The small ribosomal subunit protein bS6 from Chlorobiaceae poses a problem of mixed chemistry: its strands, loops and helices expose hydrophobic side chains among charged ones, and a binder must cover the former without stranding the latter away from water. Here a helical minibinder of 81 residues is altered in rounds, each compared with the best design so far, the parent. All structures and outcomes are computed, and none has been confirmed by experiment.

Target sequence: METNKLYECTLIIDGGLQDEAIAAAMALVQRVITEKGGSISSVLEIGRRKTAYPIKKKTIGYYAHIEFTAATSVIAEVEKVIRYEEDLLRYLIIHLTSALLEMRKRVEKYSVVIGSPEDSALAEAAAASDTVAK

Starting binder: QKFTAEEAVEILAIAMERYLDEEEEMYFEDFFEELPDALGKKSKEELEKMFEEKLKESGSKDPEELMELFKEILDKIKENQ

Structure prediction before any mutation:
């Protein structure tokens, strides 16, 4: 039986690349997901961080999470393409359960809707929108 | 495309970061530092036991959910080694 499920793809992209190339790698992964029948529901870009260990001799990674829905068969198709992408240092796709989504709310480390330093204006806008992020 | 143990832990730690609060993260810092060496030496069951012990020390509010997450990520990492 094949049903759509929610997944999270965690990416480490070569952080030594220029912003344009990083954006292209992000777009590539998203395009592969949609071309294989998935649907992007959310993107969280953490940004550049120093890696704890060199990855393929790189010491700076660009970290992101892409949430998407897809049939389980789509996951293998996406992995077949992105595992050989030179600019993508590492990836990991996990199944997102409702329990994990609830844990995110408790942890509150990342604001999916808010990332701006002008938080007072954004807090007012976010309160006005007051919607489920999905 | 094989990952070194260190590379595997790098992606595991980032993936789990979304699900560990600041206090839990503090307790797991040394676990993630030790995990690369442990990946090369310990069975999956031994690694799960290590994680379970650290969960107890941390006083995690979601221990069953975190254990399930760790098991899934560990399976994925072992598939790529």
């Amino acid at each position: 039986m094949e049903t759509n499920k929610l997944y999270e793809c965690t990416l480490i992209i070569d952080g030594g690349l220029q912003d344009e190339a990083i954006a292209a790698a992000m777009a590539l992964v998203q395009r592969v997901i949609t071309e294989k029948g998935g649907s992007i529901s959310s993107v969280l870009e953490i940004g550049r961080r120093k890696t704890a260990y060199p990855i393929k001799k790189k010491t700076i990674g660009y970290y992101a999470h892409i949430e998407f829905t897809a049939a389980t068969s789509v996951i293998a198709e996406v992995e077949k393409v992105i595992r050989y992408e030179e600019d993508l240092l590492r990836y990991l796709i996990i199944h997102l359960t409702s329990a994990l989504l609830e844990m995110r709310k408790r942890v509150e480390k990342y604001s999916v809707v808010i990332g701006s330093p002008e938080d007072s204006a954004l807090a007012e806008a976010a309160a006005a929108s007051d919607t489920v992020a999905k | 495309q094989k990952f070194t143990a260190e590379e595997a832990v790098e992606i595991l730690a980032i993936a789990m970061e979304r699900y560990l609060d600041e206090e839990e993260e503090m307790y797991f810092e040394d676990f993630f530092e030790e995990l690369p060496d442990a990946l090369g030496k310990k069975s999956k069951e031994e690694l799960e036991k290590m994680f379970e012990e650290k969960l107890k020390e941390s006083g995690s509010k979601d221990p069953e959910e975190l254990m399930e997450l760790f098991k899934e990520i560990l399976d994925k990492i072992k598939e790529n080694q």

What is the net effect on binding when the starting design receives E33S/E72Q? A net gain is predicted, and the variant becomes the parent. In binder helix 4, Q72 keeps the glutamate's contact with target I94 and its hydrogen bond to the H95 backbone, and now also rests against H95. Position 33, in helix 2, only grazes target Y53 either way, while binder E7 stops leaning on target R90. A neutral amide may suit this strand better than a charge, but neither substitution is tested alone.

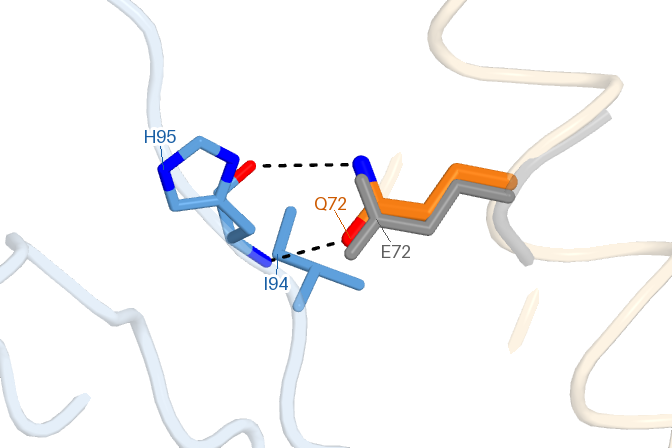
E72Q beside target I94 and H95, with the old side chain gray, the new one orange and target residues blue. Dashes in these pictures mark polar contacts in a single prediction; the text counts only contacts that most of the models share.

How does K61E alter the way the binder recognises the target? Predicted recognition worsens sharply. The binder's loop lysine has no steady partner, whereas glutamate forms a salt bridge with target R106. However, the pose shifts, separating binder I14 from target I46 and binder Y19 from target M103. The new charge pair may come at the expense of a better overall fit.

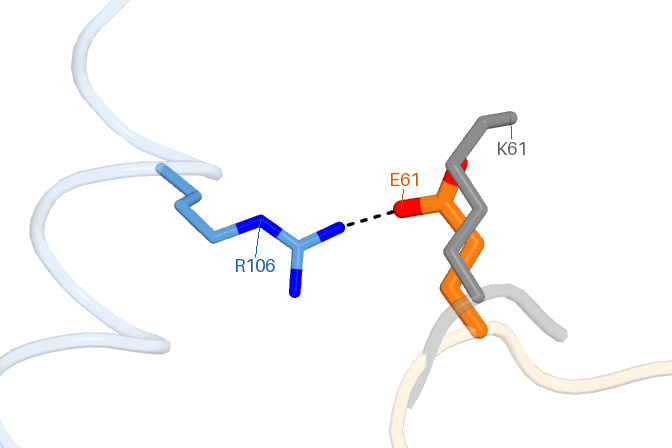
K61E with target R106.

What is the expected binding outcome of P36A? Probably unchanged binding, so the parent stays. Proline in binder helix 2 lies against target Y53, which alanine only brushes, suggesting that this contact contributes little.

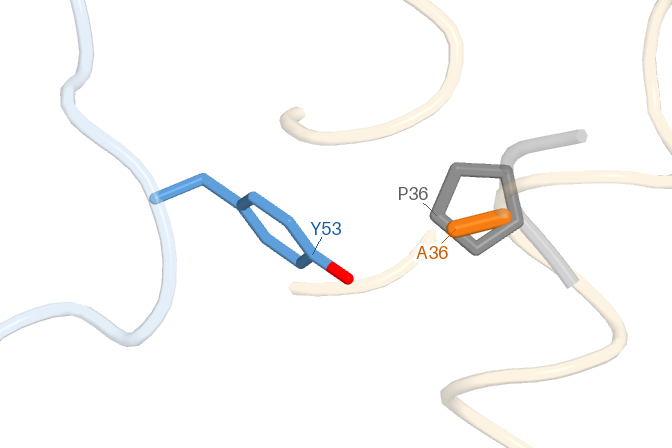
P36A with target Y53.

Is the binder improved by E6K/D62N? It appears not; predicted binding stays level, and neither substitution is kept. Position 6, in helix 1, touches target Y53 with either charge. In the binder loop, N62 retains contact with target M103 but gives up the aspartate's salt bridge to R106, while binder I14 trades target I46 for T10. The bridge seems dispensable, unless the other changes offset its loss.

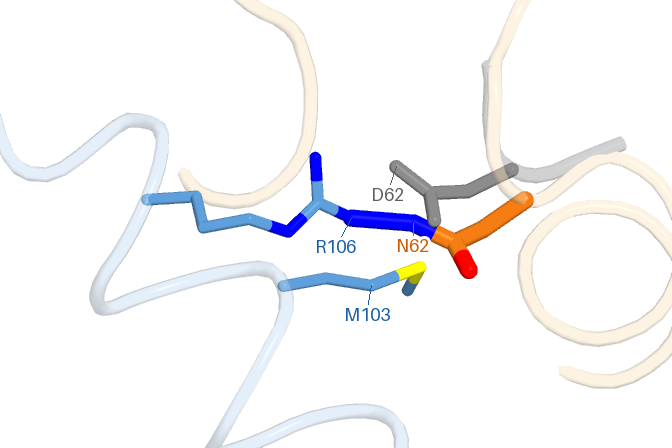
D62N with target M103 and R106.

Does E17Q help or hurt? It hurts predicted binding badly. E17, in binder helix 1, forms a salt bridge with target R49, but glutamine finds no lasting contact. The binder shifts, and its I14, Y19 and E25 lose target I46, M103 and K109, respectively. Because glutamine is nearly the same size as glutamate, the charge is probably what anchors this region.

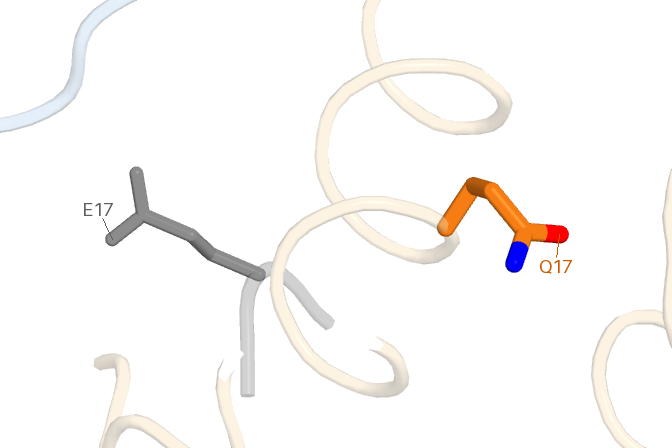
E17Q, with the parent laid onto the variant's pose and no target residue near enough to draw.

What net effect does E10D/R18D have on binding? A large loss is predicted. Both positions lie in binder helix 1. In the parent, E10 nestles against target T51, A52 and I55 and hydrogen-bonds to Y63 and the backbone of A52 and Y53. Binder R18 pairs with target E8 and lies along L44, H65 and R104. The variant cannot be placed reliably, so its contacts are unknown. Aspartate may be too short at 10, or repelled by target E8 at 18, or both.

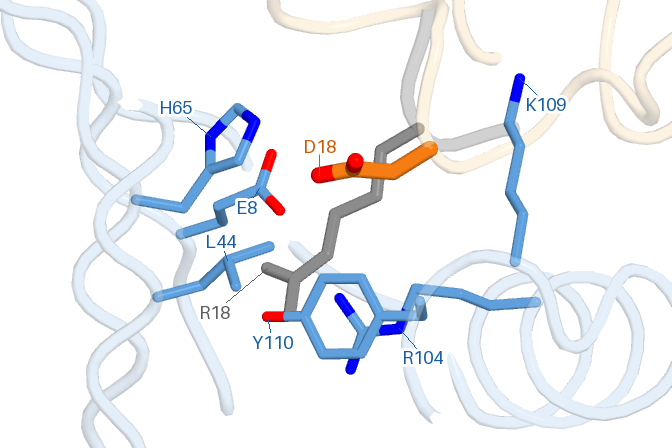
R18D with target E8, L44, H65, R104, K109 and Y110.

How does I73E change recognition of the target? Modelled recognition becomes far worse. I73, in binder helix 4, sits against L92 on a target strand, and with glutamate no dependable pose emerges. The likely cause is the cost of pressing a charge onto a hydrophobic surface.

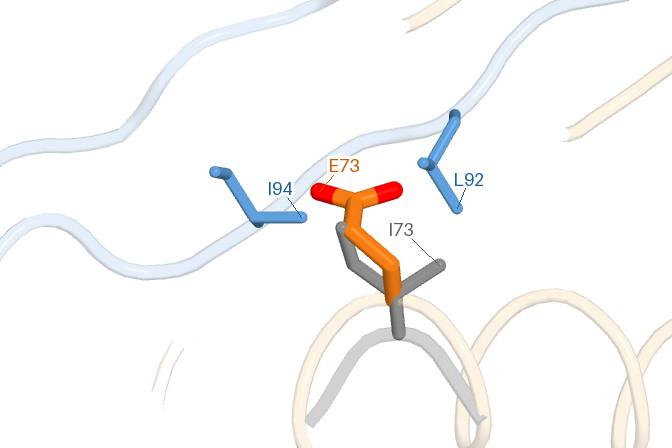
I73E near target L92 and I94, with the variant laid onto the parent's pose.

What binding outcome is expected from I14A? Probably improved binding, and this variant becomes the parent. Isoleucine in binder helix 1 touches target I46 and Y63, whereas alanine reaches only Y63, and binder E7 also loses its salt bridge to target R90. These losses do not explain the gain, though a smaller side chain may let the helix seat more comfortably.

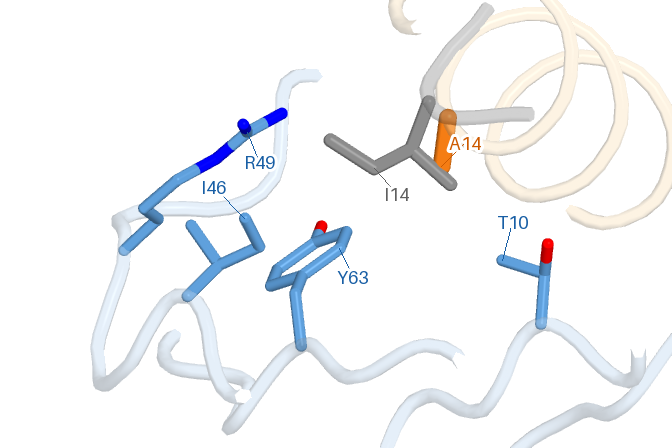
I14A with target T10, I46, R49 and Y63.

Does E6F make a better binder? Apparently not; predicted binding barely moves, and E6 stays. Phenylalanine meets target Y53 as glutamate does, and binder E7 regains contact with target R90, but bringing the aromatic rings together offers no evident benefit.

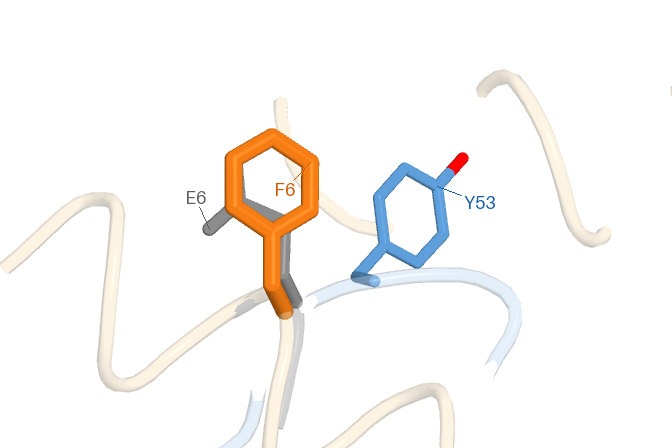
E6F with target Y53.

Does F3W/Y19H help or hurt? Neither, by prediction, so the parent stands. In the binder's opening loop, tryptophan rests on target R90 as phenylalanine does. In helix 1, H19 preserves the tyrosine's hydrogen bond to target E8 and its contacts with M103 and R104, but loses L100. Binder E7 re-forms its bridge to target R90, and binder R18 reaches target L44. Both substitutions may be tolerated, or their effects may cancel.

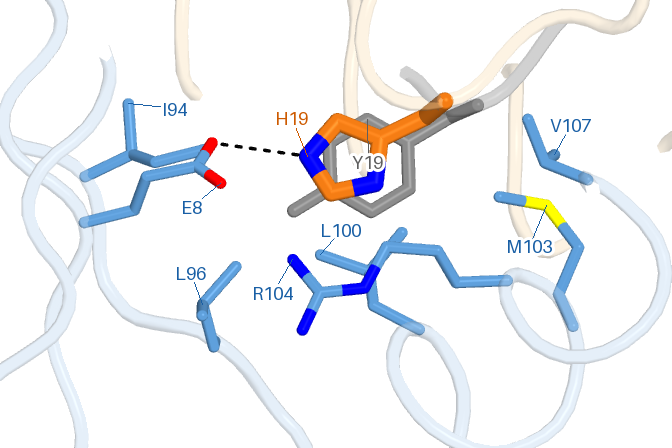
Y19H among target residues including E8, L100, M103 and R104.

What is the net effect of giving the parent E7R/Y19D? A large loss in predicted binding. E7, in binder helix 1, touches target I55 and hydrogen-bonds to the K56 backbone; arginine instead lies against the like-charged R90, which binder F3 no longer contacts. Binder D19 keeps target M103 and bridges to R104, but loses L100 and the hydrogen bond to E8. New salt bridges from binder R18 and E65 to target E67 and R106 evidently do not compensate. Either substitution could be responsible.

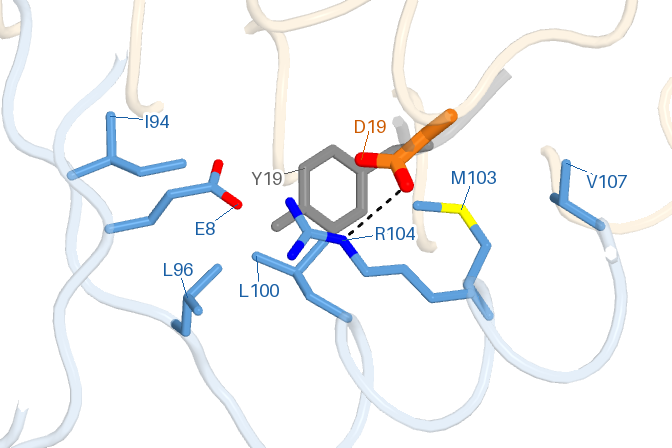
Y19D among target residues including E8, L100, M103 and R104.

How does E6R affect recognition? Predicted recognition is unchanged, and the parent is retained. Arginine touches target Y53 as glutamate does, and binder D21 picks up target V107. With acidic, basic and aromatic residues faring alike, position 6 looks permissive.

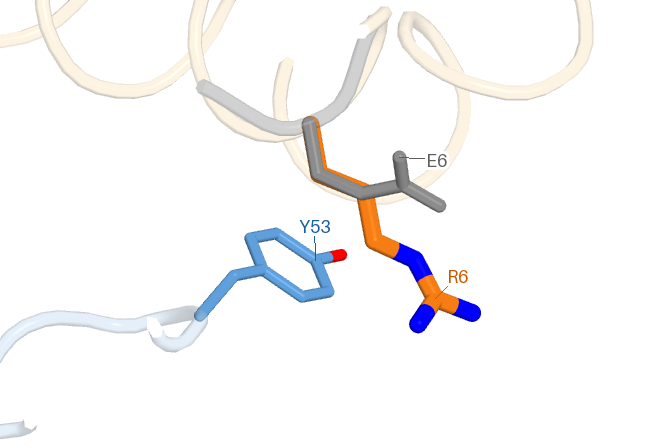
E6R with target Y53.

What is the expected outcome of D62E? Probably unchanged binding, so D62 remains. The longer loop side chain keeps the contact with target M103 and the salt bridge to R106, and also lies along that arginine. As the earlier asparagine suggests, little seems to depend on this pairing.

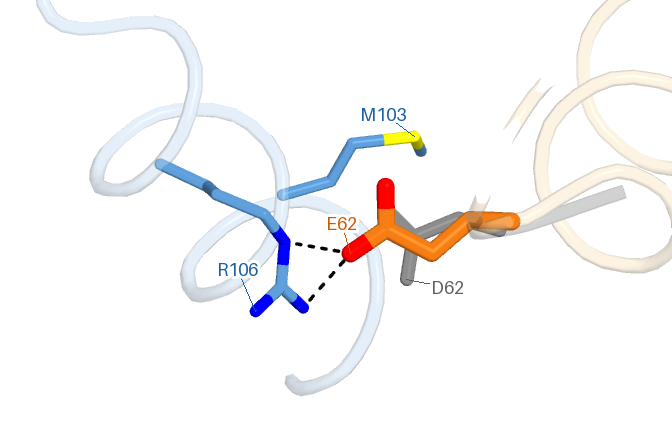
D62E with target M103 and R106.

Is the binder improved by E10I/L20H? It appears not; predicted binding is far worse, and the pose is too uncertain to interpret. Isoleucine's side chain cannot make the hydrogen bonds that binder E10 forms with the target loop and Y63. L20, in a binder loop, merely skims target V107 in the parent, so position 10 is the likelier cause, although it is not isolated.

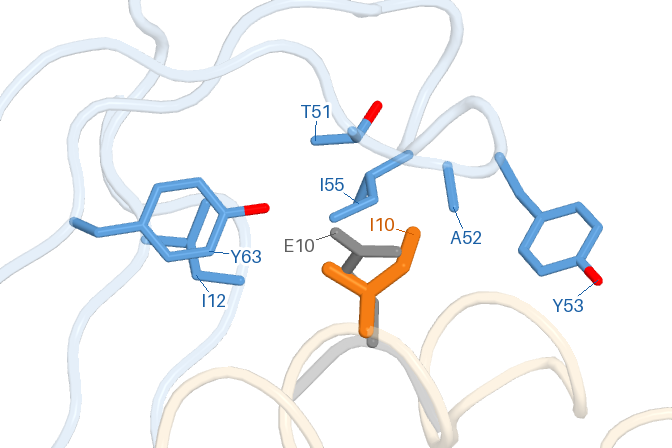
E10I with target I12, T51, A52, Y53, I55 and Y63.

Does E10D/R18V help or hurt? It hurts greatly in the prediction. Binder D10 still hydrogen-bonds to target A52 and Y63, but loses the Y53 backbone bond and the snug fit against T51, A52 and I55. Binder V18 touches target H65 and Y110, giving up the arginine's bridge to E8 and contact with R104. Binder E7 also releases the target K56 backbone. Weaker polar anchoring at either position could account for the result.

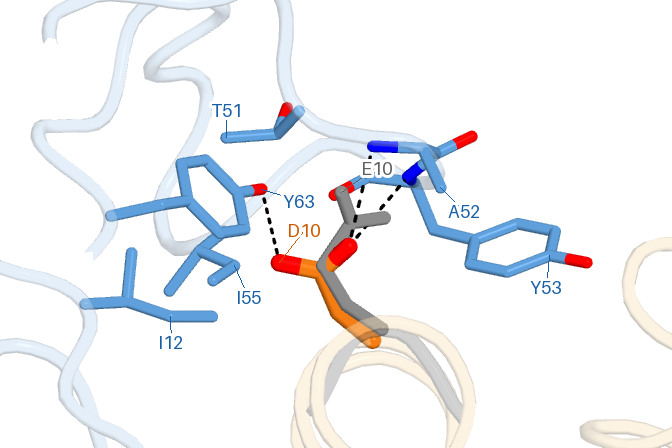
E10D with target I12, T51, A52, Y53, I55 and Y63.

What is the net effect of R18F alone? A net loss in binding is predicted. Phenylalanine spreads across target L44, I46, H65, R104, K109 and Y110, and binder E7 recovers its bridge to target R90, but the arginine's bridge to target E8 is gone. Broader contact apparently cannot replace that charge pair.

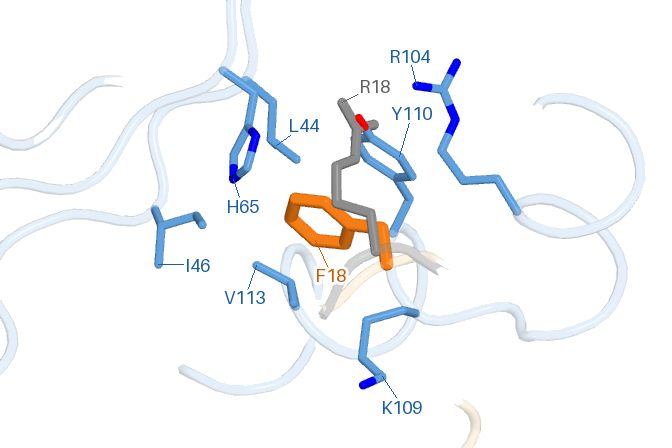
R18F with target L44, I46, H65, R104, K109, Y110 and V113.

How does F3M alter recognition of the target? Predicted recognition improves, and the substitution is kept. Methionine in the opening loop rests on target R90 as phenylalanine does, while binder E7 regains both close contact and a salt bridge with R90. A flexible side chain may accommodate this arrangement better, though the bridge also returns in rounds that bring no gain, so it is unlikely to be the whole explanation.

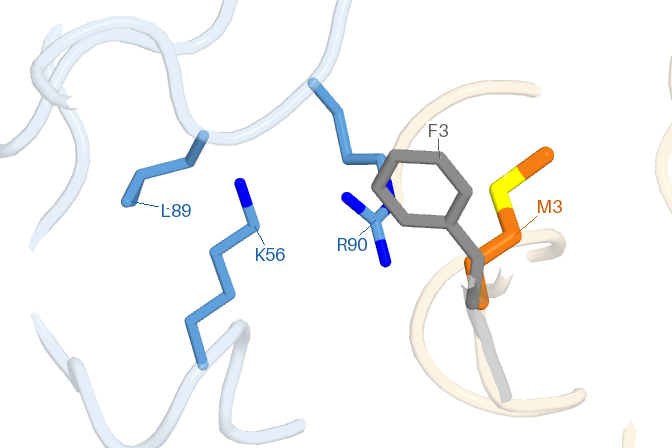
F3M with target K56, L89 and R90.

The best design overall carries F3M/I14A/E33S/E72Q and is predicted to bind far better than the starting binder, with a confidently modelled interface.

Final binder: QKMTAEEAVEILAAAMERYLDEEEEMYFEDFFSELPDALGKKSKEELEKMFEEKLKESGSKDPEELMELFKQILDKIKENQ

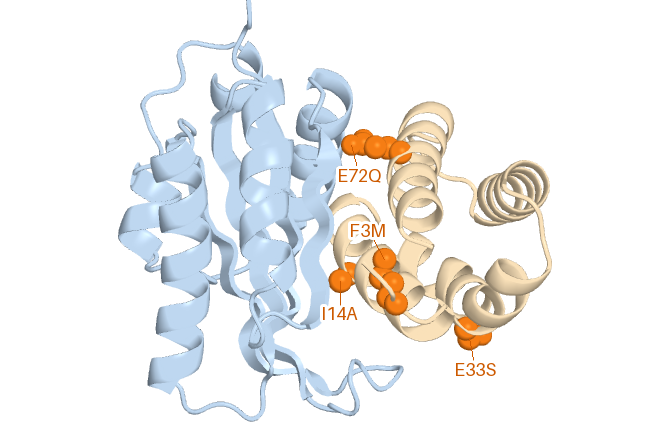
The whole final complex, with the target pale blue, the binder pale orange and side chains that differ from the start as orange spheres.

The predictions favor a binder anchored by the polar side chains of helix 1: glutamate at 10 for the target's A52 and Y53 backbone and Y63, glutamate at 17 for R49, and arginine at 18 for E8. They also favor keeping glutamate at 7 near target K56 and R90, and a hydrogen-bonding ring at 19 near target E8, although positions 7, 10 and 19 change only in paired substitutions. Binder I11 and I73 provide hydrophobic cover around target L92, while binder L66 and L69 meet target M103 and L100. Methionine is preferred at 3 and a small alanine at 14, with S33 and Q72 favored as a pair; positions 6, 36 and 62 appear forgiving. The changes to avoid are neutralising or shortening the charged anchors, placing an acid at 73, and adding a salt bridge, as at 61, that comes with a disturbed pose.